User: What surface does this minibinder cover on its target, a signal protein from Streptosporangium saharense?

Target, possibly a single domain: MSPRSALSLLLALGLVTGCGTGASEPVQGRWWNWAYSGDERTSPVRDTSGRFCARDQPRDVWFLAGTFGGTARRTCAVPQERPIVFPLVNLVAPVVQCRAFMTAAKGGAVLDGQPVTSEHLEDDVVVNRRRSHACGLWVRLHPLSPGTHTLTLQGSSGDFHTNVTYTLVVTPASRA

Starting binder: MASIDELSQDPGLNISKAMGALFYIQKNDVDDEKLREFLKKLKEVPDGTDPKEVYDAARDFFSR

Co-folded model of the target and the binder:
């Protein structure tokens, strides 16, 4: 048995040992687990002002939330270094229901007066330890410059509508 | 999760009304038998009911 064979096994084990919610998971599942984390009273999805937007944020991206119906105006302090990721409209449901939802899905986002590109994502995910499917229209923003930015996002599918105006206050990383 | 599938597929239950219940049920791992009972009650809630009110009703039902 050669040393190369043993080393190959160790590299494979060391490189792929992710467990559930990690950086290698689809961003859709990561977002839902973030949205569901913590107490309902501090839910970023239910938040009417944005005061809970910083709750349980991961280190590599900054998530923003829509609503589960209706309109909100939120202010959120965001660190400069983080890419920002959010859905315009999204769902966890079986594949067939996700396809129907996405056939009717519409949405858009505007950052500082400029439309931003969204993409349709479909992923198998693990949400609250259950295997599920996730779908939605998603936006990823590069890290924003320090200062105040306005982001509007809206989405719909059928009679489900969500609309959020975010005031994003981006602070320099060296401000401590 | 056939009960969650039933909720998302039910033609007598519009998606806007259902979103509050889905948000609770997917967060909190509810019992399937209680879920079916709750779905019957949810069909009697008016369409257009605020999803936040539906979430609160689900929380009250499943946490008793």
């Amino acid at each position: 048995m050669s040393p190369r064979s043993a080393l190959s096994l160790l590299l494979a084990l060391g490189l792929v040992t992710g467990c559930g919610t990690g950086a290698s998971e689809p961003v859709q599942g990561r977002w839902w687990n973030w949205a569901y984390s913590g107490d309902e009273r501090t839910s970023p999805v239910r938040d009417t002002s944005g005061r809970f937007c910083a709750r349980d944020q991961p280190r590599d991206v900054w998530f923003l939330a829509g609503t589960f119906g209706g309109t909100a105006r939120r202010t959120c302090a965001v660190p400069q270094e983080r890419p920002i990721v959010f859905p315009l409209v999204n769902l966890v449901a079986p594949v067939v229901q996700c396809r129907a939802f996405m056939t009717a899905a519409k949405g858009g986002a505007v950052l500082d007066g400029q439309p931003v590109t969204s993409e349709h994502l479909e992923d198998d995910v693990v949400v609250n330890r259950r295997r599920s499917h996730a779908c939605g229209l998603w936006v990823r923003l590069h890290p924003l410059s320090p200062g105040t930015h306005t982001l509007t996002l809206q989405g719909s599918s059928g009679d489900f509508h969500t609309n959020v105006t975010y005031t994003l206050v981006v602070t320099p990383a060296s401000r401590a | 999760m056939a009960s969650i599938d039933e909720l998302s597929q039910d033609p007598g239950l519009n998606i806007s009304k259902a979103m509050g219940a889905l948000f609770y049920i997917q967060k909190n791992d509810v019992d399937d038998e209680k879920l079916r009972e709750f779905l019957k009650k949810l069909k009697e809630v008016p369409d257009g009911t605020d999803p936040k009110e539906v979430y609160d009703a689900a929380r009250d039902f499943f946490s008793r």

Advisor: It covers aromatic and aliphatic target residues, including W32, Y36, F68, L91 and F160, alongside charged E40, R46, R130 and D159. All structures and binding effects here are model predictions, not experimental findings.

User: The first trial mutates the binder with M19Q+K27G. What happens?

Advisor: In the binder's second helix, M19 rests against target L91 and F160, while K27 touches Y36 and hydrogen-bonds to its backbone, G38's backbone and N128. Predicted binding is reduced, with no reliable pose. Polar glutamine may suit that greasy patch poorly, and glycine may loosen the helix.

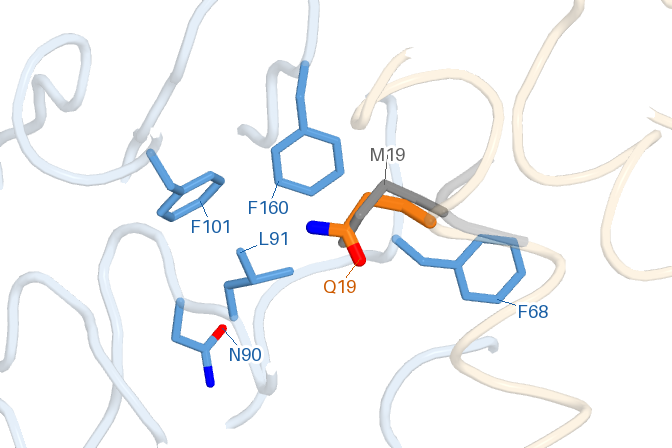
M19Q near target L91 and F160, with old side chains gray, new ones orange and target residues blue. Each close-up shows one of several predicted models, with close polar atoms joined by dashes; only those that persist from model to model count as bonds in the text.

User: And Y55G+R59E, in the fourth helix?

Advisor: Y55 hydrogen-bonds to target E40 and contacts R46 and F68; R59 forms a salt bridge with E40. Predicted affinity decreases sharply, and placement becomes uncertain. Losing the ring and bringing acid near acid could both contribute.

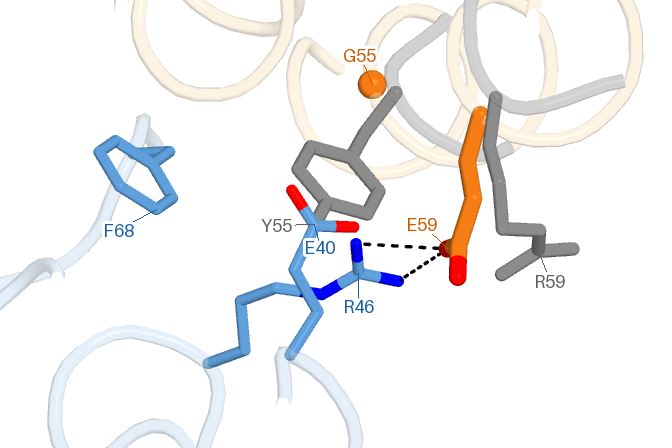
Y55G+R59E beside target E40, R46 and F68.

User: What about K27Y+R59F?

Advisor: These replace the lysine on target Y36 and the arginine paired with E40. The pair is predicted to diminish binding. No dependable pose emerges, though phenylalanine cannot preserve a salt bridge.

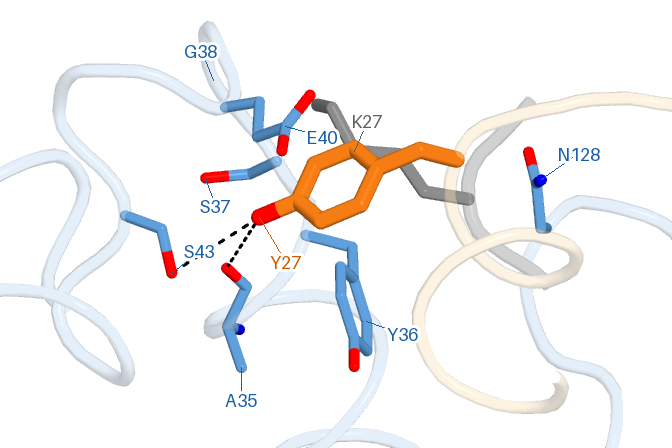
K27Y near target Y36, G38 and N128.

User: How does V30S+P51V fare?

Advisor: Loop residue V30 grazes target R130, and fourth-helix P51 lies against F68. Predicted binding is greatly reduced, without a trustworthy pose. Proline may shape the helix as well as touch F68, but neither mutation is isolated.

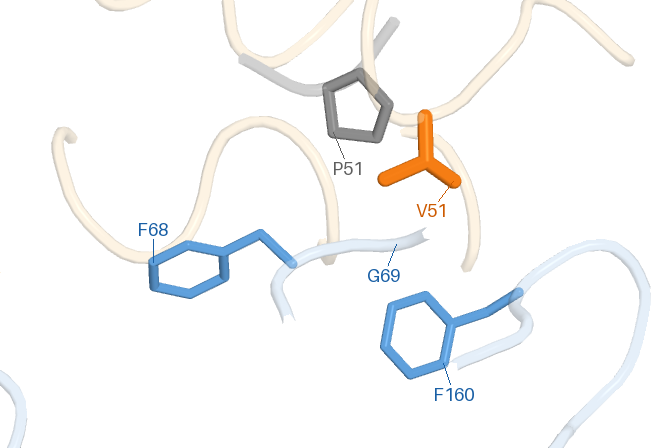
P51V beside target F68, G69 and F160.

User: K52Y alone?

Advisor: K52 puts a positive charge near target R46. Predicted binding is essentially unchanged, so the starting design remains the incumbent. Tyrosine contacts R46 and F68 and hydrogen-bonds to V45's backbone; why this brings no gain is unclear.

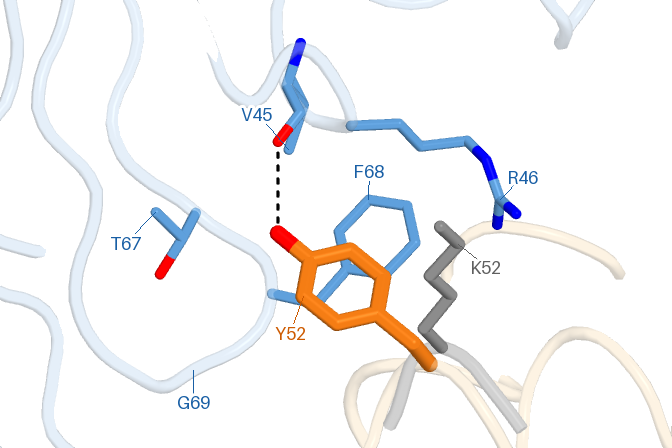
K52Y near target V45, R46 and F68.

User: What does K27E do?

Advisor: It reverses the charge of the lysine bonding to the target's Y36 and G38 backbone. Predicted affinity decreases, and the pose is unresolved. Backbone carbonyls plausibly welcome lysine's hydrogen-bond donor but disfavor a carboxylate.

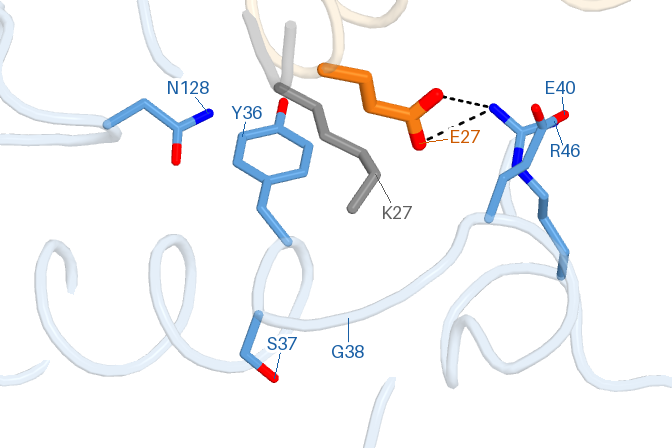
K27E near target Y36, G38 and E40.

User: And F23L+D29N?

Advisor: Second-helix F23 nestles among target W32, Y36, V45 and F68; loop residue D29 pairs with R130. Predicted binding is reduced, with no convincing placement. The ring and the salt bridge go together, so neither can be singled out.

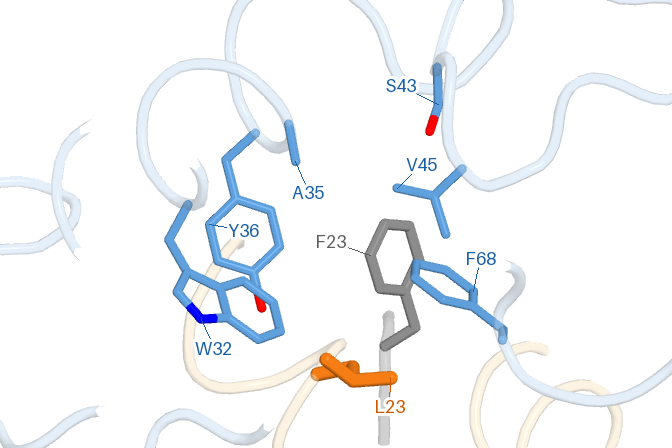
F23L among target W32, Y36, V45 and F68.

User: What comes of M19L+K27M?

Advisor: M19 contacts target L91 and F160, and K27 bonds beside Y36. This combination is predicted to diminish binding and leaves the pose doubtful. Branched leucine might fit differently, while methionine lacks lysine's amine.

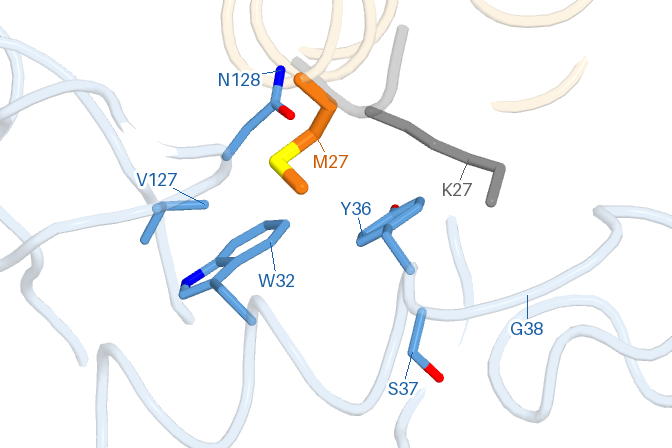
K27M near target Y36, G38 and N128.

User: How about Q26S+K52L?

Advisor: Second-helix Q26 touches target Y36 and V92, hydrogen-bonding to Y36 and V92's backbone; K52 sits near R46. Predicted affinity decreases steeply, with no credible pose. Serine is probably too short to span those partners, though K52L may contribute.

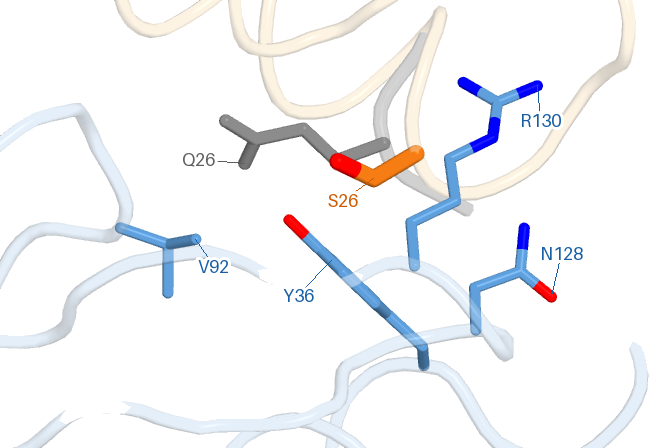
Q26S beside target Y36, V92 and N128.

User: D29K+Y55W?

Advisor: D29 pairs with target R130, and Y55 bonds to E40. Predicted binding is reduced. The binder cannot be placed reliably, but lysine could repel R130, and tryptophan lacks tyrosine's hydroxyl.

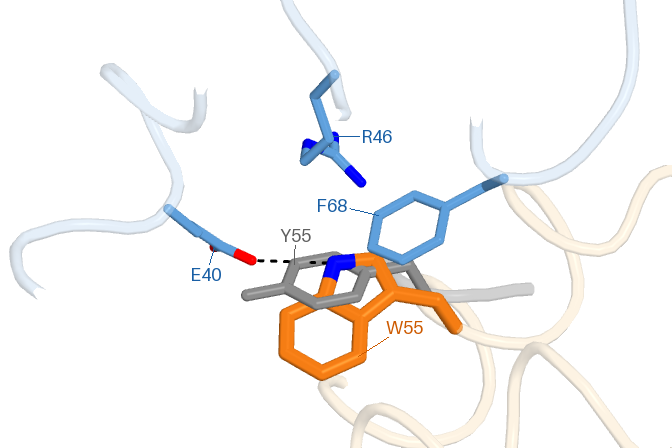
Y55W beside target E40, R46 and F68.

User: What happens with S16G?

Advisor: Second-helix S16 contacts target D159 and F160, its backbone hydrogen-bonding to D159. Predicted binding is improved, making this the incumbent. Glycine keeps the backbone bond, and binder F23 gains contact with R46. Removing the side chain may let the helix settle more comfortably.

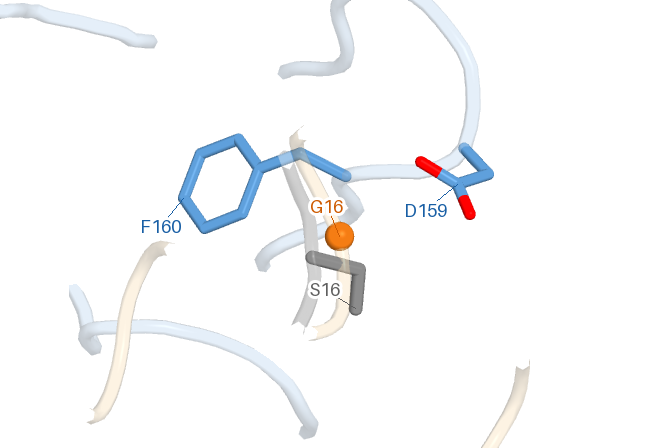
S16G beside target D159 and F160.

User: And I25L+K27A on that incumbent?

Advisor: I25 has no stable target contact, while K27 bonds beside Y36. The pair is predicted to diminish binding greatly. A27 still touches Y36 but loses the hydrogen bonds, and binder D5, Q9 and N14 lose contacts with P94, Q97 and D159. The binder may shift as a whole.

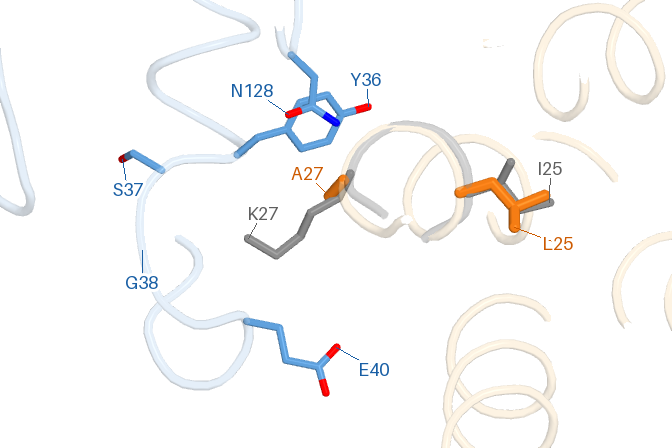
I25L+K27A near target Y36, G38 and N128.

User: What about G20P+K27A?

Advisor: Second-helix G20 only brushes target F68, and K27 again has its bonds beside Y36. Predicted affinity increases, and both mutations join the incumbent. P20 lies against F68, A27 touches Y36, and M19 gains F68 and F101. Proline's ring plausibly fills space against the aromatic face. Since K27A appears in both trials, its partner mutation evidently matters.

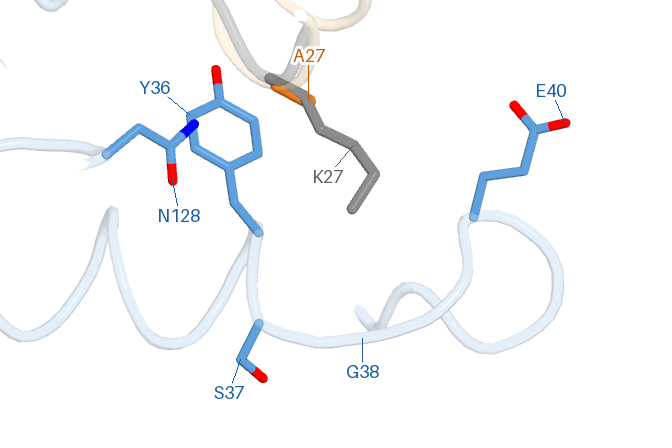
K27A near target Y36, G38 and N128.

User: How does A27V+D29H do?

Advisor: A27 rests on target Y36, and D29 pairs with R130. Predicted binding is strongly reduced, and the pose becomes unreliable. Valine may crowd the site or strain the helix, while histidine gives up the negative charge.

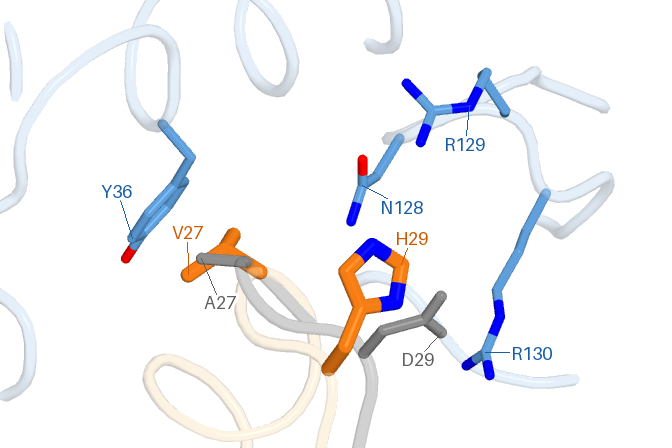
A27V+D29H near target Y36, N128 and R130.

User: And S8A+N14F?

Advisor: First-helix S8 touches target Q97; loop residue N14 hydrogen-bonds to D159. Predicted affinity decreases substantially. A8 scarcely reaches Q97, F14 finds no lasting partner, and binder I15 and M19 lose F160 and F68, respectively. Losing asparagine's polar tether is one plausible cause.

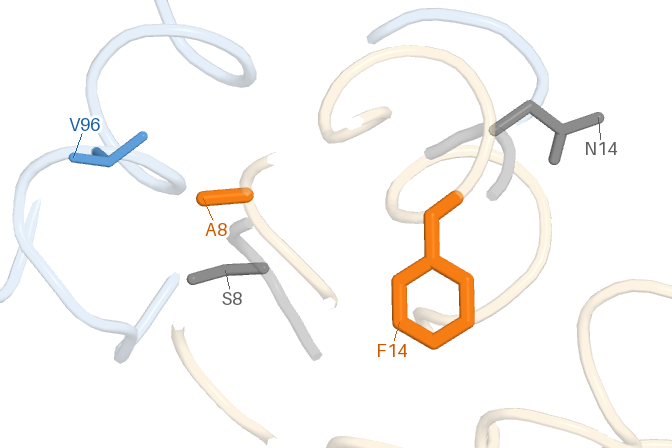
S8A+N14F near target V96, with the old binder superimposed on the new pose.

User: What does S8I+Q9A give?

Advisor: S8 contacts target Q97, while neighboring Q9 has no consistent partner. The pair is predicted to boost binding and enters the incumbent. I8 spreads across A93, P94 and Q97, and A9 skims Q97. Binder I15 trades F101 and F160 for L91 and Q97, while K17 meets D159 and G16 loses its bond there. Isoleucine's larger nonpolar surface may help, though Q9A could share the credit.

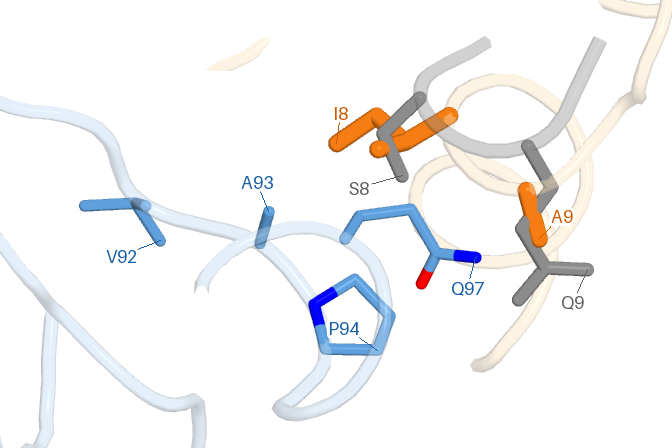
S8I+Q9A beside target A93, P94 and Q97.

User: And F23G+E33D?

Advisor: F23 sits among target W32, Y36, V45 and F68; third-helix E33 makes no steady contact. Predicted binding is about unchanged, and the incumbent stays. G23 only grazes Y36 and F68, D33 remains unengaged, and binder Y55 gains contact with E40 as P51 loses F68. The contacts do not explain this tolerance, but the ring appears dispensable here.

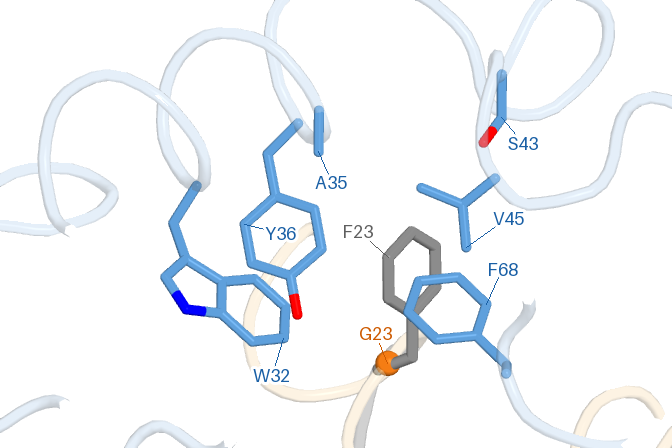
F23G among target W32, Y36, V45 and F68.

User: What about L22M+Q26N?

Advisor: Second-helix L22 lightly touches target Y36, while Q26 bridges Y36 and V92. Predicted binding is reduced. M22 brushes L91 instead. N26 keeps contact with Y36 and its backbone bond to N128, but loses the hydrogen bonds to Y36 and V92, probably because it is shorter.

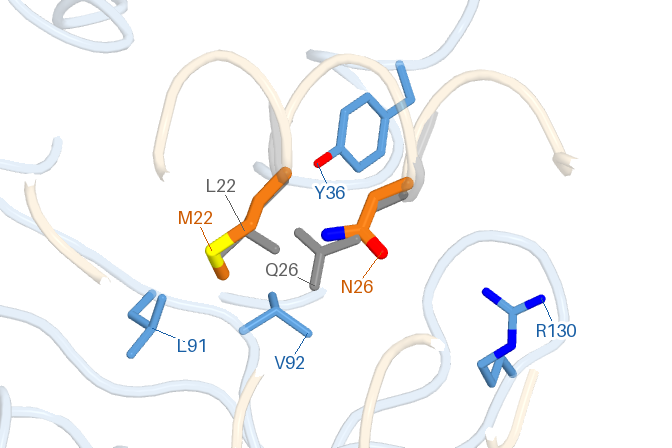
L22M+Q26N near target Y36, L91 and V92.

User: Which design is best overall?

Advisor: The incumbent carrying S8I+Q9A+S16G+G20P+K27A, which has far better predicted binding than the start and a confidently modelled interface.

Final binder: MASIDELIADPGLNIGKAMPALFYIQANDVDDEKLREFLKKLKEVPDGTDPKEVYDAARDFFSR

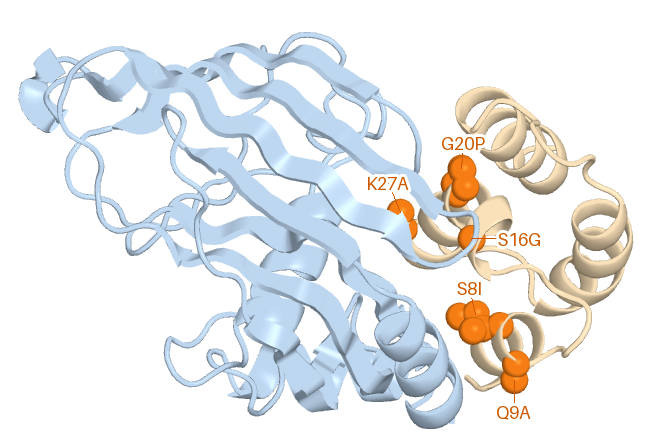
The final complex, with the target pale blue, the binder pale orange and mutated side chains as orange spheres.

User: So what does this target want from a binder?

Advisor: The predictions favor nonpolar coverage: binder I8 on target A93 and P94, I15 and M19 on L91, and P20 and P51 on F68. They favor glycine at binder position 16 and accept alanine at 27 alongside P20. F23 fills the aromatic cluster, although its removal is tolerated in the final background.

They also favor keeping polar groups with the right reach: binder Q26 for target Y36 and V92, Y55 for E40, and N14 for D159. They disfavor an acid at position 27 and, less certainly because these mutations come in pairs, shortening Q26 or replacing N14, M19, D29, P51, Y55 or R59.